Interviewer: What is the target?

Designer: A lactate racemase from Eubacteriales, possibly just one domain of it. The structures and binding outcomes here are all predicted by computation, and none is measured.

Interviewer: The target sequence is MRHNVYFSIIPKKPADIAISTNGGYPLDQNMYQSVKGMTAAEAACKNGGIIIMVSNCGDGHGGEGFYQALKNCESPQSLMDEILKIPQDETKPDQWEYQIQSRILMHHKVIYVMCEEYRAMAEEMGFETASDVNEALKRALDETGSGAHIAVIPDGVSVMVEKNQCGESQEF

The starting binder is RRREIMREIRRRLREFERSDDPIPAVVLLVSANEFRAENAPLLTPADRAEIVRMMQDAVRRYERRARR

Co-folded model of the target and the binder:
Amino acid sequence: MRHNVYFSIIPKKPADIAISTNGGYPLDQNMYQSVKGMTAAEAACKNGGIIIMVSNCGDGHGGEGFYQALKNCESPQSLMDEILKIPQDETKPDQWEYQIQSRILMHHKVIYVMCEEYRAMAEEMGFETASDVNEALKRALDETGSGAHIAVIPDGVSVMVEKNQCGESQEF
Amino acid sequence: RRREIMREIRRRLREFERSDDPIPAVVLLVSANEFRAENAPLLTPADRAEIVRMMQDAVRRYERRARR
Repeated sequence: MRHNVYFSIIPKKPADIAISTNGGYPLDQNMYQSVKGMTAAEAACKNGGIIIMVSNCGDGHGGEGFYQALKNCESPQSLMDEILKIPQDETKPDQWEYQIQSRILMHHKVIYVMCEEYRAMAEEMGFETASDVNEALKRALDETGSGAHIAVIPDGVSVMVEKNQCGESQEF
Repeated sequence: RRREIMREIRRRLREFERSDDPIPAVVLLVSANEFRAENAPLLTPADRAEIVRMMQDAVRRYERRARR
């Protein structure tokens, strides 16, 4: 079966698969910091779509509260349900981070492309893992089927800045 | 050096454009993007904007060449 694959650096349409990076060292130190790059992919990806997060995460999870919340919940939905019971002035350590992460996981499968040392840990937190982009992408395409739209997000942190840079600075 | 970084990115994007299979093509495109991101502190805002445009142009050329 032949796959119809489409690419978008600055996507105008929701993608079936969104691939993001966290900008390399030092921004790819841990999973806590990688959430920012993942939100750019989230914005480009259909609900039910697959996010591939390319981040080495050589320092592991990056936040004990973040790790424990994701590891110990029954599901991303159940974690979000718990979060919504917490008064706004009583937020827990790392709560904003695992709130964002659980929102993403409620609507997307996330495949981390990361160092081997922490793959088991990431899987405990509700992620799938892969050794490289080729493996992750093959798995994602098998699940989404032919005709998948693939978005590659140039830099999850700088996407909006580069759009303004391209459009305005060159004319002045 | 900025000039060497720009040359390497162009090289990787040319390899992307010549790819015959979608999966290797995406891998090459991601590798070019990772190289850009890794070297971003050594690049001016103008350089970074140019790289995004080069990537967009490369994707458009790839899509035109690839037939269903």

Where does it sit?

Designer: Its three helices meet a largely hydrophobic surface, including the target's strand residues Phe7 and Val152, helical Leu137, and loop residues Ile9, Gly23 and Pro154. Each step is compared with the parent, the best design so far.

Interviewer: The first substitution is N33A, in the binder's second helix. What does the asparagine do?

Designer: It rests against the target's Pro154 and hydrogen-bonds to the backbone there and at Ile153. Alanine is predicted to be tolerated, with no real gain, so the parent stays. Ala33 keeps only the Pro154 contact, but the pose shifts: the binder's Ile23 reaches the target's Asn134, Glu34 meets Thr21, and Arg36 forms a salt bridge with Asp155. These may offset the lost hydrogen bonds.

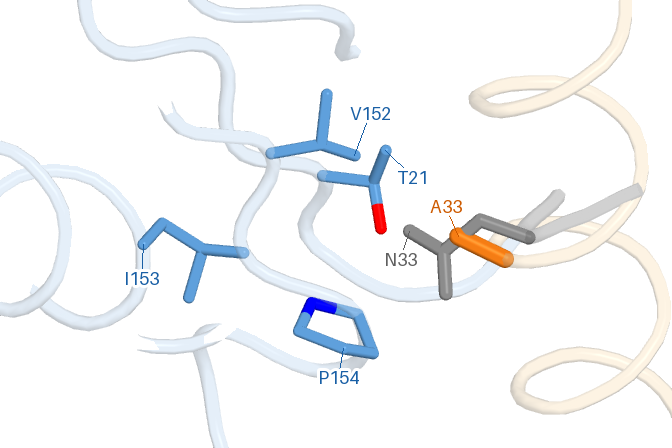
N33A near the target's Thr21, Val152, Ile153 and Pro154, with the old side chain gray, the new one orange and target residues blue. Only one of the repeated predictions is pictured each time, with dashes for its possible hydrogen bonds; the text counts only contacts that most of the models share.

Interviewer: What about E38D, in the same helix?

Designer: Glu38 has no consistent contact with the target. Predicted binding is weaker with aspartate, and the binder has no reliable placement. Contacts don't explain this, though aspartate is generally less suited to a helix.

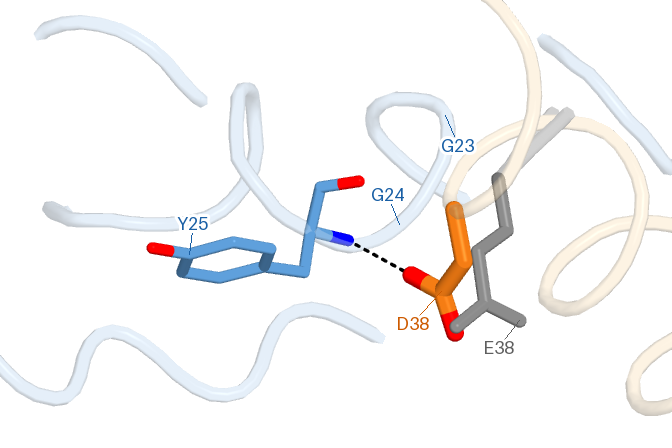
E38D with the target's Gly23, Gly24 and Tyr25.

Interviewer: And Q56L together with R68H?

Designer: Gln56, in the third helix, leans on the target's Ile9, while Arg68, at the binder's tail, grazes the target's Arg2. The pair gives a poorer predicted binder with an uncertain pose. Leucine might seem a natural partner for isoleucine, but its effect can't be separated from the histidine's.

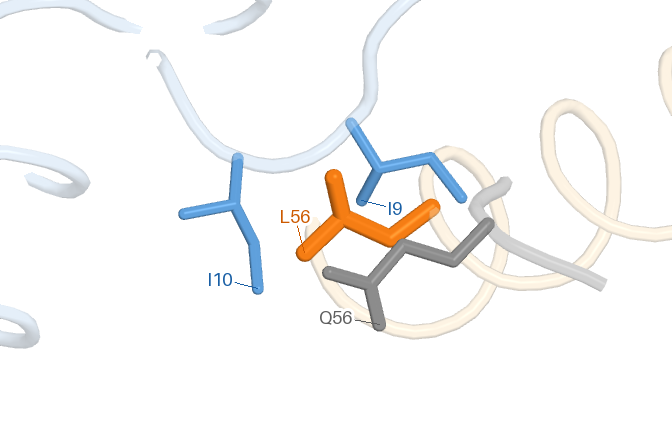
Q56L beside the target's Ile9 and Ile10.

Interviewer: Suppose Q56M is paired with P45N?

Designer: That again replaces the glutamine touching Ile9, along with a third-helix proline that has no lasting target contact. The modelled interface deteriorates sharply, leaving no dependable pose. Glutamine's polar tip may matter, or proline may help shape the binder.

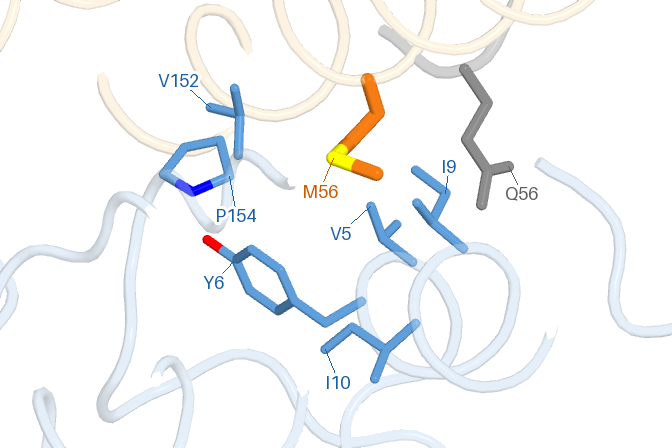
Q56M with target residues including Ile9, Ile10, Val152 and Pro154.

Interviewer: How do F16L and R67S fare together?

Designer: Phe16, in the first helix, lies against the target's Phe7, and Arg67, late in the third, only brushes the target's Arg2. The combination is predicted to be damaging, and its position is unclear. Losing an aromatic partner for Phe7 is a plausible cause, but either substitution could be responsible.

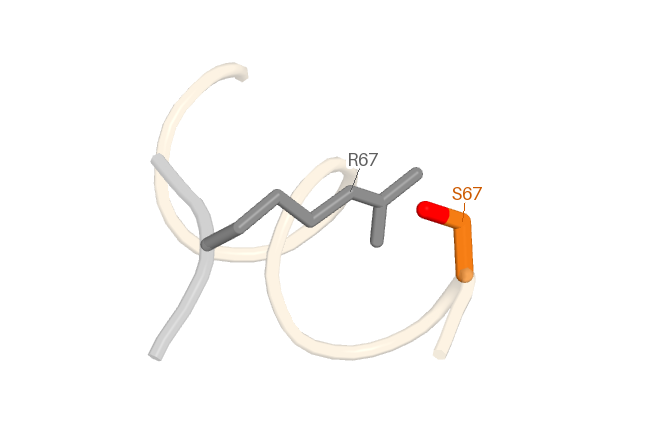
R67S laid onto the parent's pose, with no target residue close enough to draw.

Interviewer: What does R67H do alone?

Designer: It replaces only that arginine at the fringe near Arg2. The variant is a poorer predicted binder, with no trustworthy pose. So a change here can cost something by itself, and the previous result can't simply be blamed on F16L.

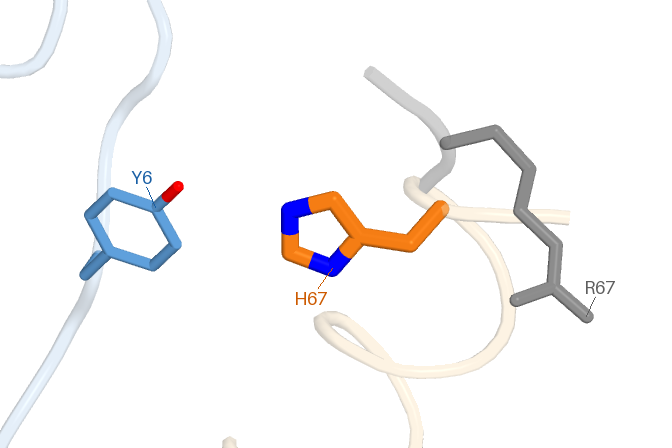
R67H laid onto the parent's pose, near the target's Tyr6.

Interviewer: And reversing the charge with R67E?

Designer: Glutamate might be expected to complement the target's Arg2, which Arg67 brushes. Predicted binding is weaker, however, and the placement is unresolved. Every replacement so far gives up arginine's long, positive side chain, but so faint a contact doesn't explain why that matters.

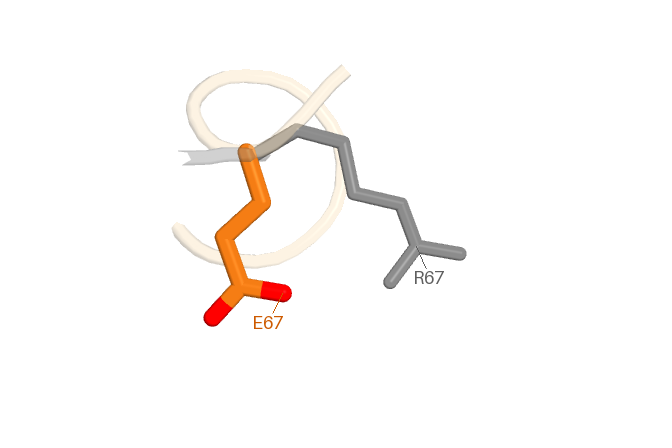
R67E, with no target residue close enough to draw.

Interviewer: Back in the second helix, what happens with A37E?

Designer: Ala37 sits against the target's Gly23. Glutamate is predicted to be severely damaging, and no convincing pose emerges. A methyl group can lie close to a glycine loop, where a long, charged side chain probably lacks room.

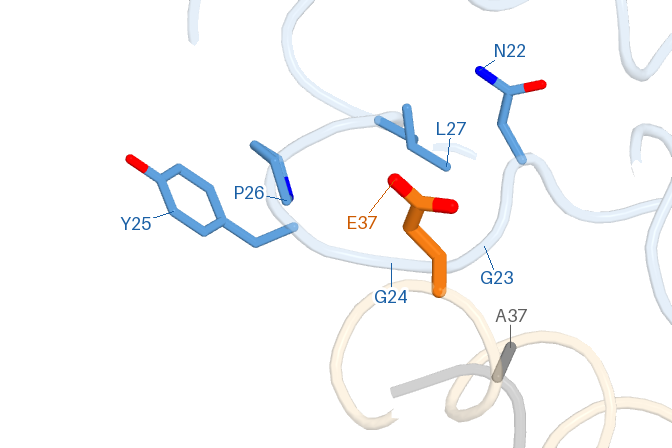
A37E laid onto the parent's pose, by the target's residues Asn22 through Leu27.

Interviewer: What about Y62Q, in the third helix?

Designer: Tyr62 is another aromatic neighbor of the target's Phe7. With glutamine, predicted binding is much weaker and the pose is in doubt. A flexible amide likely can't replace the broad ring surface that helps enclose Phe7.

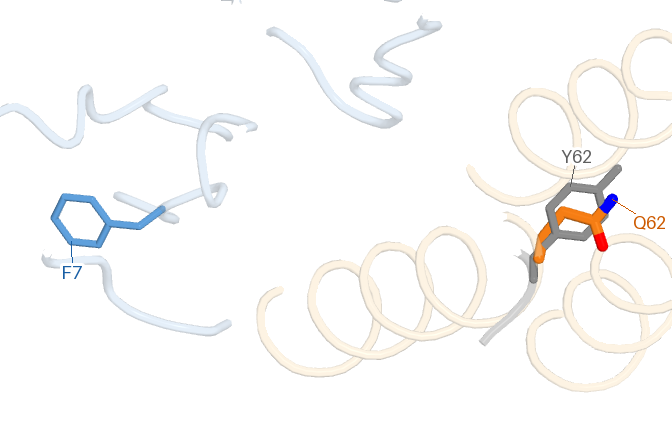
Y62Q beside the target's Phe7.

Interviewer: How about P22A with V59Y?

Designer: Pro22, at the start of the second helix, touches the target's Val5. Val59, in the third, nestles against Phe7 and Ile9. The modelled interface deteriorates, and the binder can't be placed with confidence. Tyrosine may overfill the valine's space, though losing the proline could also contribute.

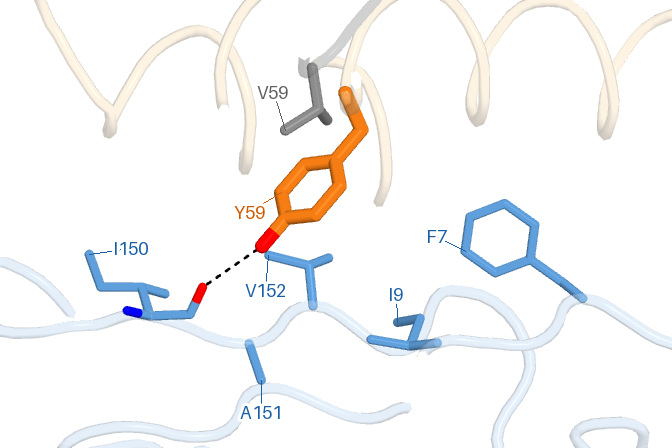
V59Y among the target's Phe7, Ile9, Ile150, Ala151 and Val152.

Interviewer: R36K keeps a positive charge in the second helix. What comes of it?

Designer: Arg36 hydrogen-bonds to the backbone of the target's Pro154. Lysine makes a far poorer predicted binder, without a settled pose. Charge alone seems insufficient, and arginine's reach and its flat array of hydrogen-bond donors may be what suit this loop.

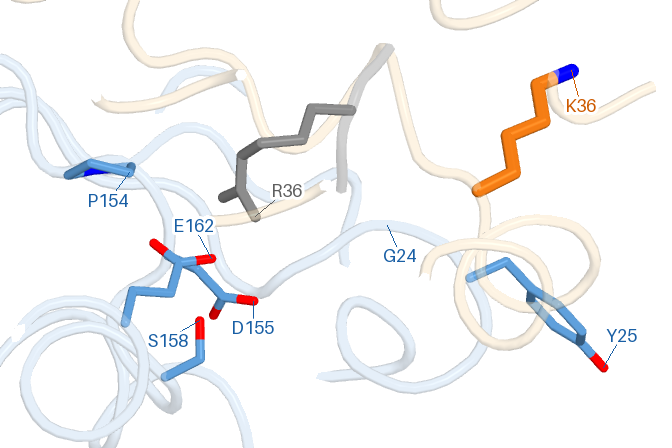
R36K laid onto the parent's pose, with target residues including Tyr25, Pro154 and Asp155.

Interviewer: And E38I?

Designer: This puts a branched hydrophobic residue in place of the glutamate that makes no regular target contact. Predicted binding is far weaker, with no reliable arrangement of the two chains. Again the contacts offer no explanation, and the original parent stands.

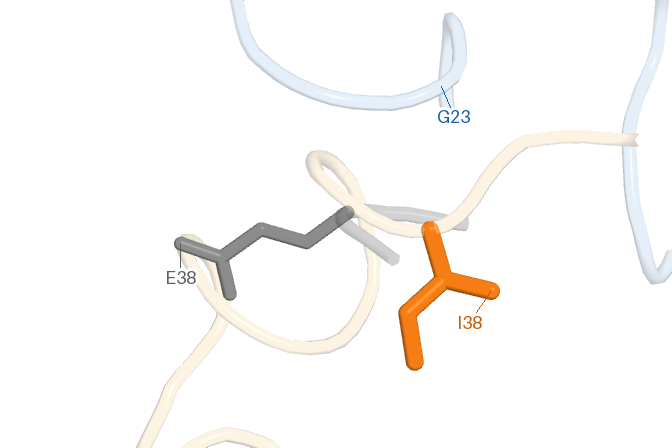
E38I laid onto the parent's pose, near the target's Gly23.

Interviewer: What does E63N do in the third helix?

Designer: Glu63 hydrogen-bonds to the backbone of the target's Phe7. Asparagine is predicted to be advantageous, and this design becomes the parent. Asn63 retains that bond and also touches the target's Tyr6. The pose shifts, bringing the binder's Ile23 to the target's Asn134, Ala25 to Phe7, and Leu29 to Ile9. The shorter, neutral side chain may let the binder settle closer to the strand.

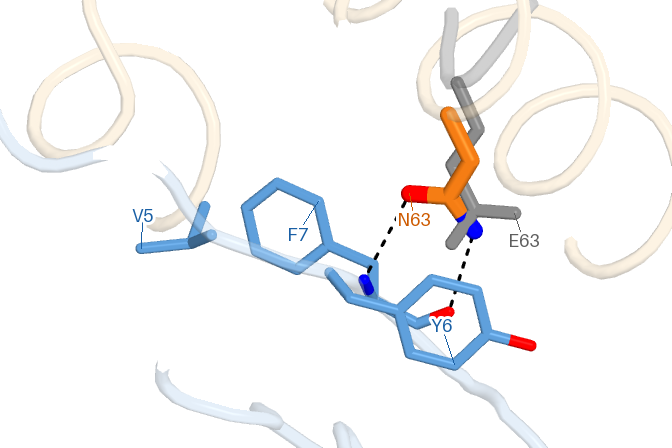
E63N beside the target's Val5, Tyr6 and Phe7.

Interviewer: On that parent, what about E38F?

Designer: Glu38 now skims the target's Gly23. With phenylalanine the modelled interface deteriorates greatly, and the pose becomes uncertain. Shorter acidic, branched and aromatic replacements have all lost ground, so glutamate may support the binder's own structure in a way its target contacts don't reveal.

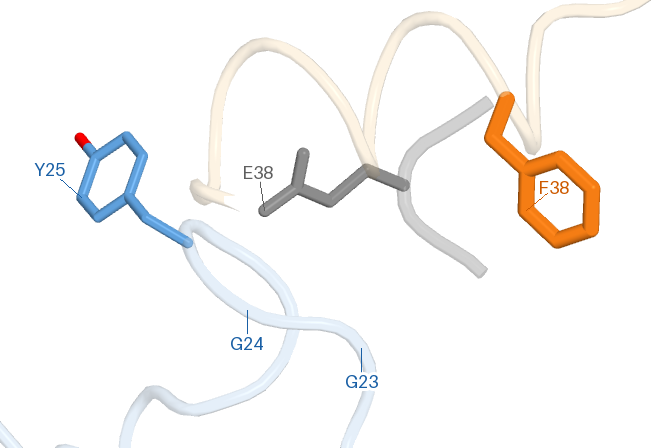
E38F laid onto the parent's pose, near the target's Gly23, Gly24 and Tyr25.

Interviewer: And next door, A37S?

Designer: This adds a hydroxyl to the alanine lying against the target's Gly23. The result is a better predicted binder, and it is carried forward along with E63N. Ser37 keeps the Gly23 contact and gains a hydrogen bond to the target's Asp155. Serine seems small enough to fit and can donate a bond to that carboxylate, whereas glutamate is bulkier and might be repelled by it.

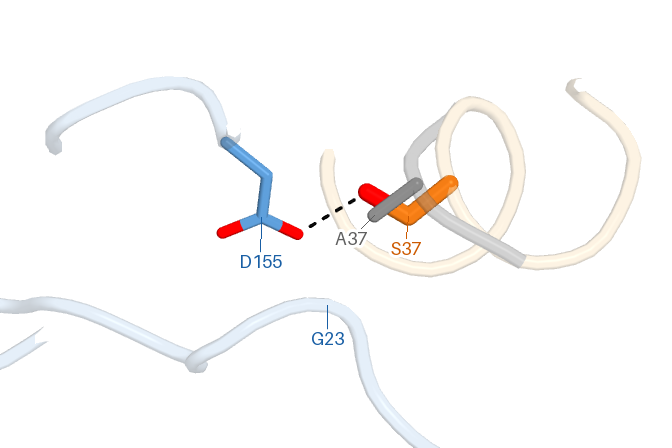
A37S with the target's Gly23 and Asp155.

Interviewer: What happens with V26G and S31L, both in the second helix?

Designer: In this parent, Val26 contacts the target's Phe7, Leu137 and Ile150, while Ser31 has no persistent target contact. Predicted binding is stronger, and both are kept. Gly26 only grazes Phe7 and Leu137, and Leu31 has no consistent target partner either. Elsewhere, the binder's Leu29 gains contact with the target's Phe7, and Asn33 with Val152. Ile23 loses the target's Leu137, Val52 loses Pro154, and Asn33 gives up a hydrogen bond to Thr21 present in the parent. Removing valine may let the helix reseat, or leucine may stabilize it, but neither can be credited alone.

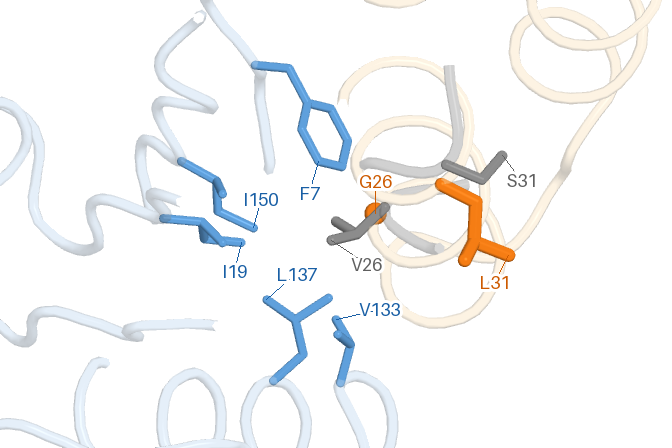
V26G and S31L with the target's Phe7, Ile19, Val133, Leu137 and Ile150.

Interviewer: Which design is best overall?

Designer: That one, carrying V26G, S31L, A37S and E63N. It is a far better predicted binder than the start, and its interface is modelled with confidence.

Its sequence is RRREIMREIRRRLREFERSDDPIPAGVLLVLANEFRSENAPLLTPADRAEIVRMMQDAVRRYNRRARR

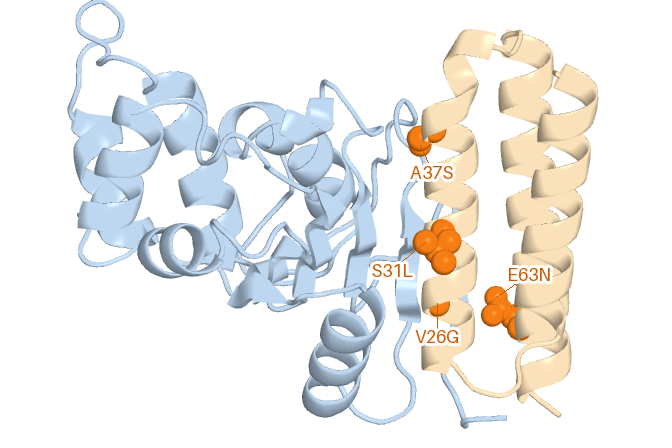
The whole final complex, with the target pale blue, the binder pale orange and side chains that differ from the start as orange spheres.

Interviewer: So what does this target want from a binder?

Designer: The predictions favor a hydrophobic enclosure for the target's Phe7, built from the binder's Phe16, Ala25, Leu29, Val59 and Tyr62, with the clearest evidence for keeping the ring at 62. The binder's Met55 and Gln56 help cover the target's Ile9, and aliphatic Ile23, Val27 and Val30 meet the target's helix, with Val30 also reaching Ile19 and Val152.

At the edges, they favor well-fitted polar groups on the binder: asparagine at 63 for the target's Phe7 backbone, arginine at 36 for a backbone hydrogen bond and salt bridge to Asp155, and a small donor, serine, at 37. Position 33 tolerates alanine in the starting design, and glycine at 26 is supported only alongside leucine at 31.

They disfavor glutamate at 37, lysine at 36 and, less certainly, a bulky ring at 59 or a hydrophobic replacement at 56. They also favor retaining the binder's Glu38 and Arg67, even though both make little contact with the target.